A binder for the Spo0E like sporulation regulatory protein of Oceanobacillus faces a mixed chemical problem. The site is largely helical, and its nonpolar side chains, which favor burial, lie among polar ones that give up water reluctantly unless offered a hydrogen bond in return.

Target: MTDIIARFEIEKQCYIDCHLRGISAIHRGDYQEMDLCLKDARKSLIAMQNLEIEYKLHKEIKDLAQCATTGIVLQNIVDSIEQNHQQFMRSRI

Starting binder, a helical miniprotein of 91 residues: SFMRLLNRQGSLFRRLAKESSPRSKIDLADELLNIARLIRSALRSGKEEAREAGDEEVEETFRYLVRLLSEDIEGLREVKEEAEEEARRRS

In silico complex, binder last:
């Protein structure tokens, strides 16, 4: 949990830095560097989106693991994972 | 939510099964790999929480689910590798 938050803050700072570098590149007329900056900013944006999903999933699962009354919810998760797994393995044959 | 991600995983598995384009298979496998790794990471966290709480039954359930996702990840790597090889042959 704390690791995910720290990684998110790093990616957020990288995103901001990429845009600042891009502004400098435009002022210098370096369009190749500007293109690279946009690509790097997009990578950081995708990373932030994935970290947000990861954080929410960890919170959900942590709550389930700590509660003895979560048997029905956990069984729904088991059933869904098993169904997806069997569907994939069947398609491989 | 967890269930929404699992529903998307199922939908993408169905699309992958019907896909014949090597490039589309690679793209689908990449998204499925990302999803599977996110789910497995969360399941591993749940396994550790159950272990620390002394709940052996719940810990075993999470361990089992981690194993299934690991098998999915291995299989998806194989699907992607096969699609990459086919794409090279067609080029």
């Amino acid at each position: 949990m704390t690791d995910i938050i720290a990684r998110f803050e790093i990616e957020k700072q990288c995103y901001i830095d990429c845009h600042l570098r891009g502004i400098s590149a435009i002022h210098r007329g370096d369009y190749q560097e500007m293109d690279l900056c946009l690509k790097d900013a997009r990578k950081s944006l995708i990373a932030m989106q994935n970290l947000e999903i990861e954080y929410k999933l960890h919170k959900e699962i942590k709550d389930l693991a700590q509660c003895a009354t979560t048997g029905i919810v956990l069984q729904n998760i088991v059933d869904s994972i098993e169904q997806n797994h069997q569907q994939f393995m069947r398609s491989r044959i | 939510s967890f269930m929404r991600l699992l529903n998307r995983q199922g939908s993408l598995f169905r699309r992958l099964a019907k896909e014949s384009s090597p490039r589309s298979k690679i793209d689908l496998a990449d998204e499925l790999l990302n999803i599977a790794r996110l789910i497995r990471s969360a399941l591993r966290s749940g396994k550790e929480e159950a272990r620390e709480a002394g709940d052996e039954e719940v810990e075993e359930t999470f361990r089992y689910l981690v194993r299934l996702l690991s098998e999915d990840i291995e299989g998806l790597r194989e699907v992607k590798e096969e699609a990459e090889e086919e794409a090279r042959r067609r080029s």

All structures and binding changes here are computed predictions, not measurements. Each variant is compared with the template, the best design so far, and replaced residues are always the binder's.

## Variant 1

Q: With isoleucine in place of Leu38 and tyrosine in place of Glu82, does the binder attach better?

A: No, it is predicted to attach about as before. Isoleucine, an isomer of leucine, still rests against target Glu54. Binder Glu82 only grazes target Arg92, and tyrosine finds no lasting partner.

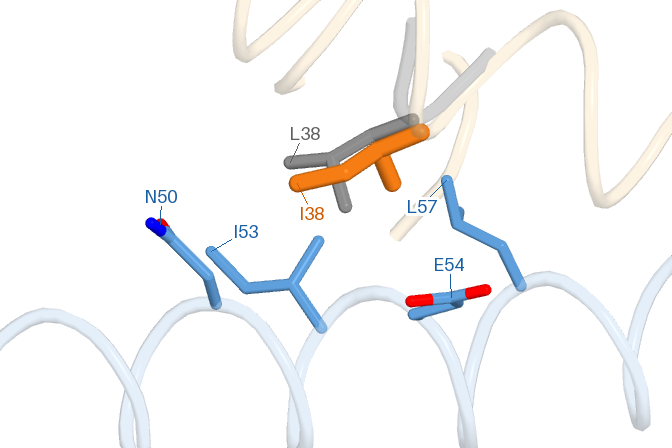
Isoleucine in place of Leu38 near target Glu54 and Leu57, with the old side chain gray, the new one orange and target residues blue. These views use one predicted model apiece and draw its polar contacts as dashes; the text goes by what most predictions agree on, which may be fewer bonds.

## Variant 2

Q: Suppose we introduce leucine in place of Phe13 and lysine in place of Glu71. What happens to binding?

A: Predicted binding stays put. Leucine keeps the contacts with target Asn84 and Phe88, suggesting that a ring is unnecessary. Lysine lies against target His85 without glutamate's hydrogen bond.

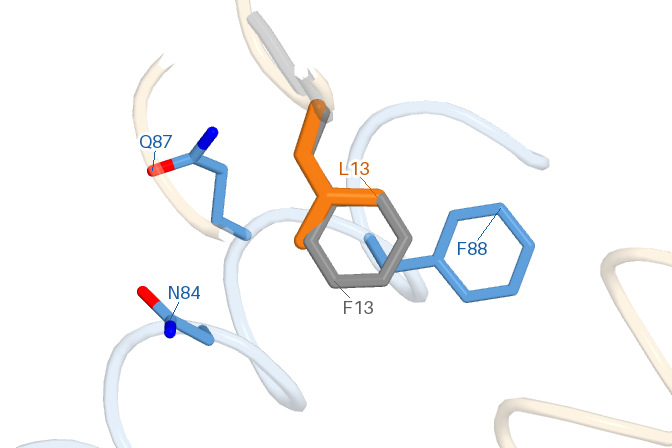
Leucine in place of Phe13, with target Asn84 and Phe88.

## Variant 3

Q: Do leucine in place of Phe13, glutamine in place of Glu49 and glutamate in place of Arg67 leave binding intact?

A: Yes, essentially untouched in the prediction. Leu13 again substitutes for the ring. Gln49 loses the hydrogen bond to target Gln66 and only brushes target Lys62, while position 67 has no regular partner with either charge.

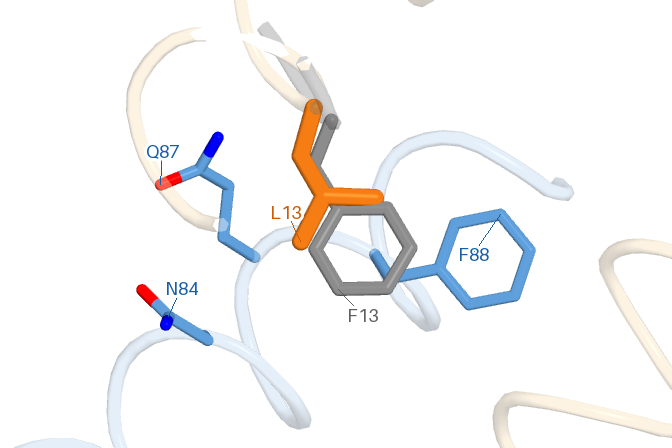
Leucine in place of Phe13, beside target Asn84, Gln87 and Phe88.

## Variant 4

Q: Is attachment better with phenylalanine in place of Leu16 and glutamine in place of Glu82?

A: No, the computed result is much the same. Both positions are marginal, and their faint contacts, with target Phe88 and Arg92 respectively, disappear.

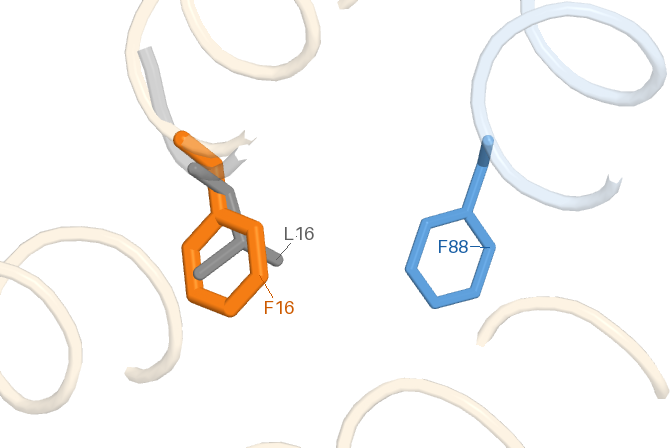
Phenylalanine in place of Leu16, with target Phe88.

## Variant 5

Q: What happens with phenylalanine in place of Leu6, aspartate in place of Asn34 and lysine in place of Leu76?

A: Predicted binding decreases, and the template stays. Phe6 still meets target Ser80 and Ile81 but loses a backbone hydrogen bond to target Asn84. Elsewhere, the first helix loses contacts with target Ile77 and Gln87, so the larger ring may displace it. Asp34 gives up the hydrogen bond to target Asn50, and Lys76 brings a charged side chain against nonpolar target Phe88. The individual costs cannot be separated.

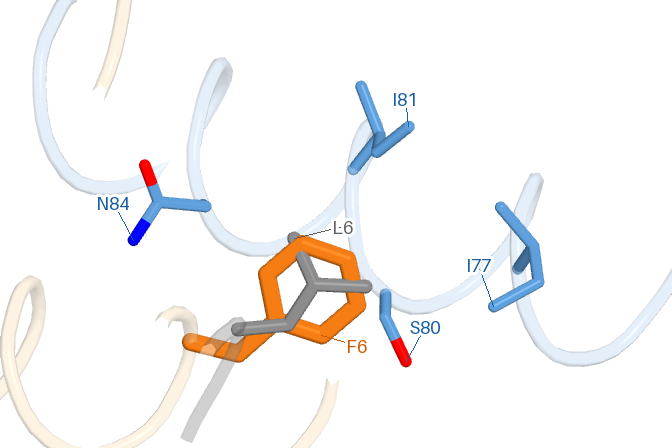
Phenylalanine in place of Leu6, among target Ile77, Ser80, Ile81 and Asn84.

## Variant 6

Q: Does binding survive leucine in place of Arg14, glycine in place of Ser41 and methionine in place of Leu43?

A: Yes, it is predicted to be nearly unchanged. Leu14 retains contact with target Gln87. Glycine lacks the hydroxyl that bonded to target Glu54 and His58, while flexible methionine reaches beyond target Ile81 to Ile61 and Ile77. Loss and gain may cancel.

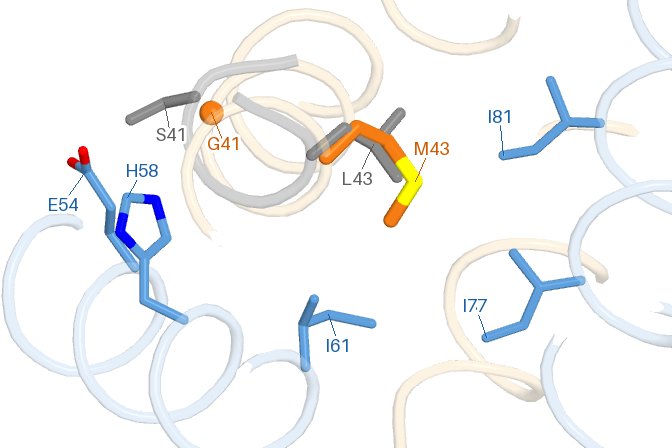
Methionine in place of Leu43 and glycine in place of Ser41, with target Glu54, His58, Ile61, Ile77 and Ile81.

## Variant 7

Q: Do glutamine in place of Ala17, tyrosine in place of Asn34 and serine in place of Leu68 improve attachment?

A: No, modelled attachment is about as before. Gln17 adds a hydrogen bond to target Gln87, and Tyr34 both bonds to and leans on target Asn50. Small Ser68, however, gives up most of leucine's packing against target Ile81, Glu82 and His85.

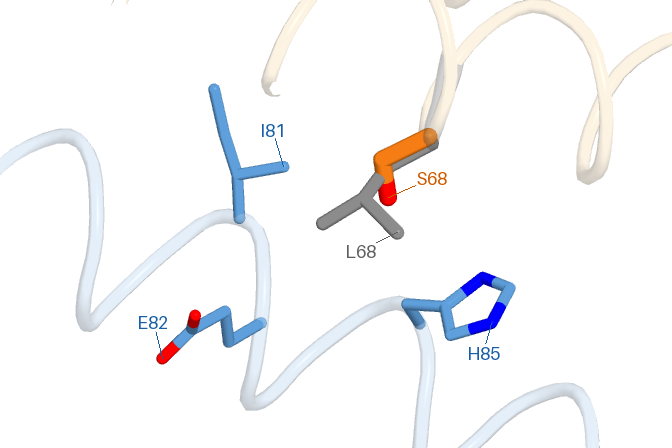
Serine in place of Leu68, facing target Ile81, Glu82 and His85.

## Variant 8

Q: What follows from leucine in place of Gln9 and alanine in place of Gly75?

A: Computed binding holds steady. Alanine's methyl group nestles against target Phe88, Met89 and Arg92, which glycine scarcely reaches. Leucine cannot keep glutamine's hydrogen bond to target Asn84 and hardly contacts that residue.

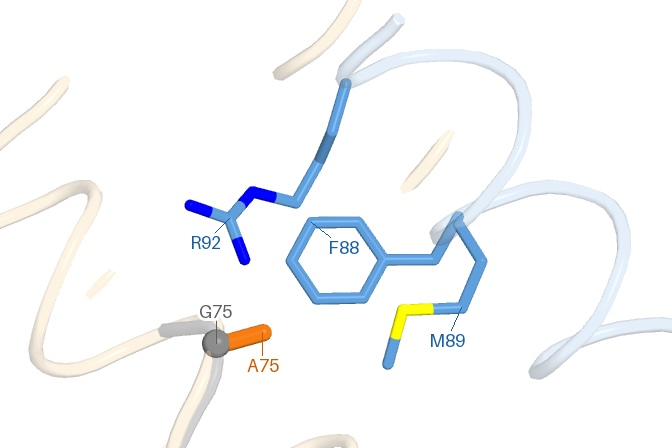
Alanine in place of Gly75, with target Phe88, Met89 and Arg92.

## Variant 9

Q: Is binding intact with glutamine in place of Met3 and isoleucine in place of Tyr64?

A: Yes, the prediction hardly moves. Position 3 trades nonpolar contact with target Ile77 for a hydrogen bond to target Ser80. Ile64 loses tyrosine's packing and hydrogen bond with target Glu82, which therefore seem dispensable in this combination.

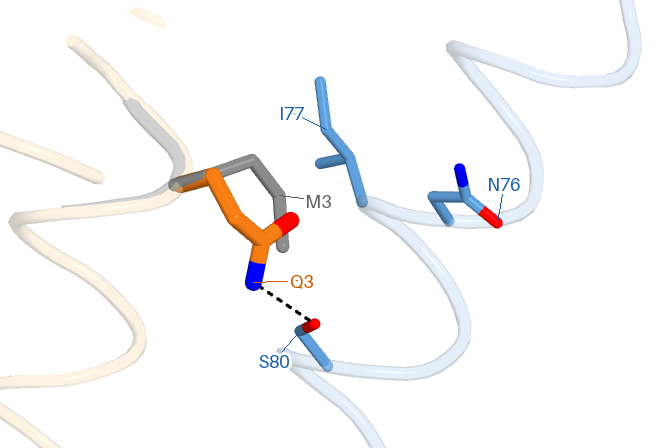
Glutamine in place of Met3, near target Ile77 and Ser80.

## Variant 10

Q: Does the binder hold better with aspartate in place of Asn34, glutamate in place of Ala42 and glutamine in place of Glu78?

A: No, its predicted hold is similar. Glu42 gains hydrogen bonding to target His58 but approaches the like charge of target Glu54, and binder Ser41 loses its bonds to both. Gln78 turns a salt bridge with target Arg92 into a hydrogen bond. Asp34 again lets go of target Asn50, hinting that variant 5's decline arises elsewhere.

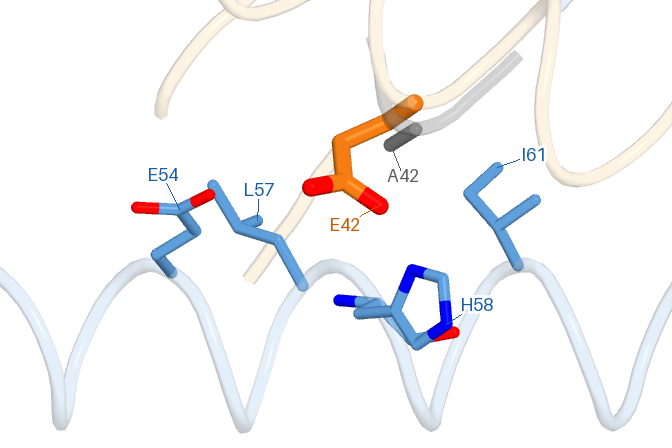
Glutamate in place of Ala42, with target Glu54, Leu57 and His58.

## Variant 11

Q: Take aspartate in place of Ser1, leucine in place of Phe13 and lysine in place of Leu68. How does binding respond?

A: It is predicted to stay level. Leu13 keeps its usual partners. Asp1 sits near negative target Glu60, and Lys68 retains target His85 while losing Ile81 and Glu82. The contacts do not explain why these drawbacks are tolerated.

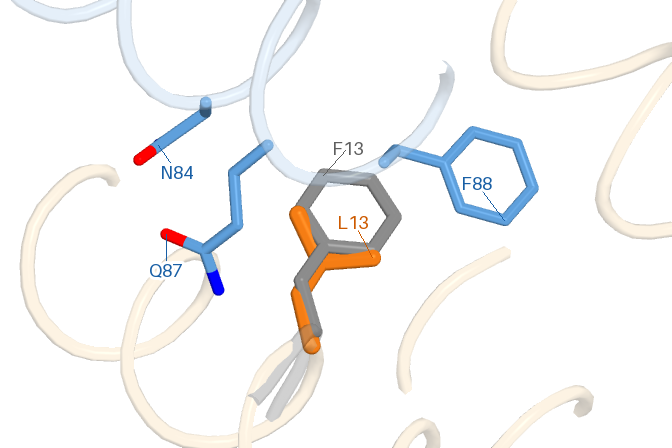
Leucine in place of Phe13, near target Asn84 and Phe88.

## Variant 12

Q: Do phenylalanine in place of Leu16, glutamine in place of Phe62 and valine in place of Leu68 preserve binding?

A: Yes, computed binding is essentially untouched. Phe16 has no lasting contact, and Val68 still reaches target Ile81 and His85. Gln62 largely abandons the nonpolar patch of target Ile61, Ala65 and Leu74, a tolerance the contacts leave unexplained.

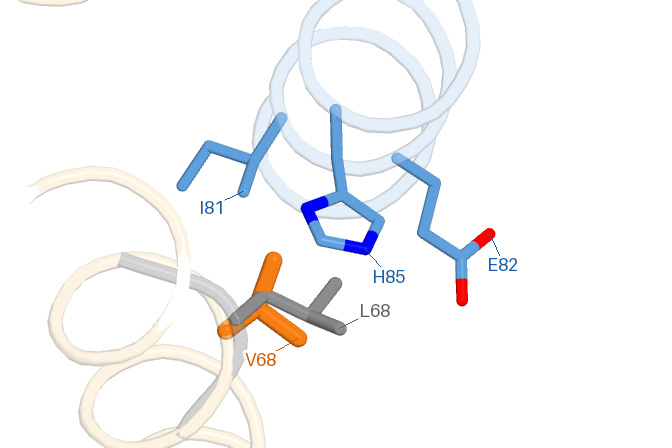
Valine in place of Leu68, with target Ile81, Glu82 and His85.

## Variant 13

Q: Is attachment stronger with arginine in place of Gly10 and aspartate in place of Glu82?

A: No, it is expected to be about the same. Arginine adds hydrogen bonds to target Ser80 and Asn84, but binder Arg14 leaves target Gln87, and Asp82 has no steady partner. Ordering and dehydrating a long, charged side chain may consume what its bonds earn.

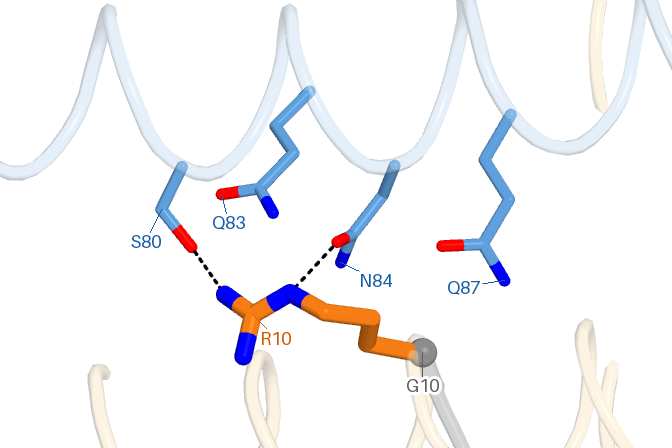
Arginine in place of Gly10, with target Ser80, Gln83, Asn84 and Gln87.

## Variant 14

Q: What happens to binding with leucine in place of Phe13 and glutamine in place of Glu49?

A: Predicted binding stays where it is. Leu13 keeps target Asn84 and Phe88. Gln49 lies against target Lys62 and Ala65, without glutamate's hydrogen bond to target Gln66.

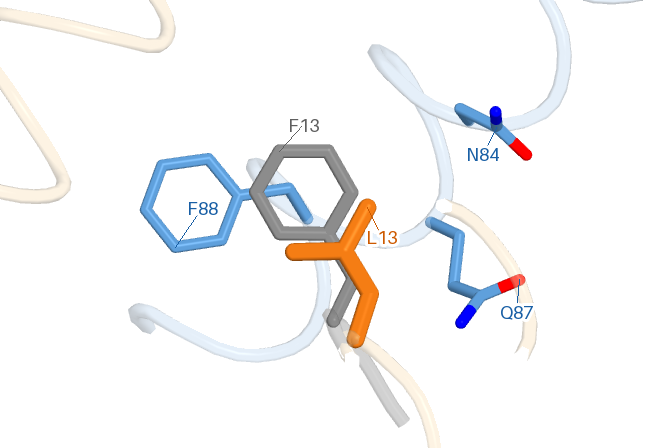
Leucine in place of Phe13, alongside target Asn84, Gln87 and Phe88.

## Variant 15

Q: Do leucine in place of Phe13, glutamine in place of Glu49 and asparagine in place of Ala53 leave binding intact?

A: Yes, and they are predicted to improve it. Only Asn53 distinguishes this from variant 14, so it earns the credit in this setting. Where alanine makes no regular contact, asparagine hydrogen-bonds to the backbone of target Ala65. This may anchor the second helix, since Gln49 now also lies against target Gln66, and binder Ser45 against target Lys62. Leu13 keeps its contacts. All three replacements enter the template.

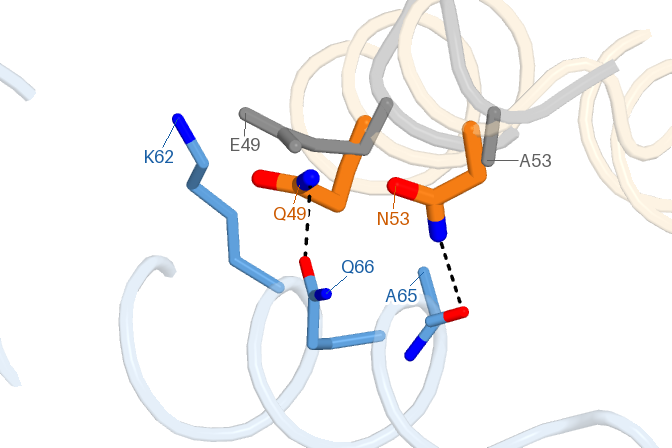
Glutamine in place of Glu49 and asparagine in place of Ala53, with target Lys62, Ala65 and Gln66.

## Variant 16

Q: Does the new template attach better with leucine in place of Met3 and asparagine in place of Glu71?

A: No, predicted attachment is about as before, so neither is kept. Leucine preserves the nonpolar contact with target Ile77. The shorter Asn71 loses the hydrogen bond to target His85, which, as in variant 2, seems expendable.

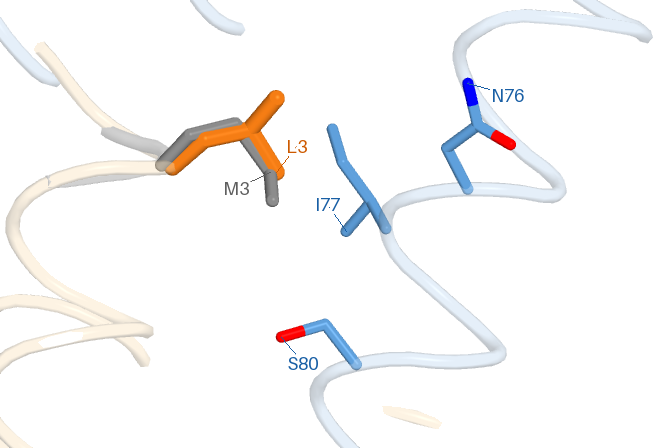
Leucine in place of Met3, near target Ile77 and Ser80.

## Variant 17

Q: Suppose we introduce phenylalanine in place of Gln9 and asparagine in place of Asp55. What happens to binding?

A: Predicted binding increases, and both replacements are kept. Phe9 gives up a hydrogen bond to target Asn84 but still packs against it, perhaps offering a broader face than leucine does in variant 8. Asn55 removes a charge from a binder loop and just reaches target Ala68. Neither is tested alone, and the contacts do not clearly explain the gain.

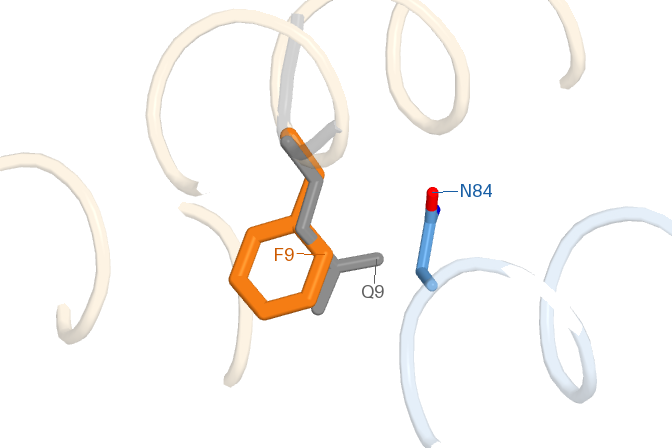
Phenylalanine in place of Gln9, against target Asn84.

## What the target wants

The best design is variant 17, carrying Phe9, Leu13, Gln49, Asn53 and Asn55. It is predicted to bind far better than the start, with a confidently modelled interface.

Final binder: SFMRLLNRFGSLLRRLAKESSPRSKIDLADELLNIARLIRSALRSGKEQARENGNEEVEETFRYLVRLLSEDIEGLREVKEEAEEEARRRS

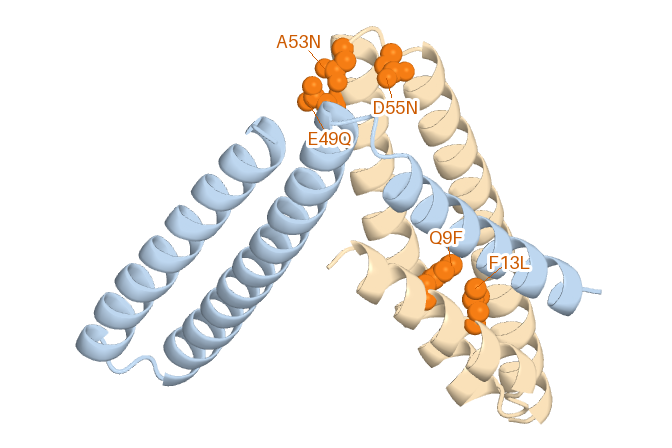
The whole final complex, with the target pale blue, the binder pale orange and side chains that differ from the start as orange spheres.

The predictions favor a nonpolar core with polar partners around it. Binder Phe2, Leu6, Leu43, Leu65 and Leu69 cover target Leu57, Ile61, Ile77, Val78 and Ile81, while binder Leu13, Leu76 and Val79 meet target Phe88. Several of these are never varied, so their importance is inferred from contacts.

The best-supported gain is asparagine at binder position 53, bonding to the backbone of target Ala65, with Gln49 and Leu13 present. Phenylalanine at 9 and asparagine at 55 are favored as a pair. Position 13 accepts leucine or phenylalanine, and 3, 68 and 71 tolerate varied chemistry.

The combination to avoid is a ring at binder position 6 with lysine at 76 and aspartate at 34, the first two being the likelier causes. Nor should extra contacts be assumed to help, since variants adding them at 10, 17, 43 and 75 bring no net predicted gain.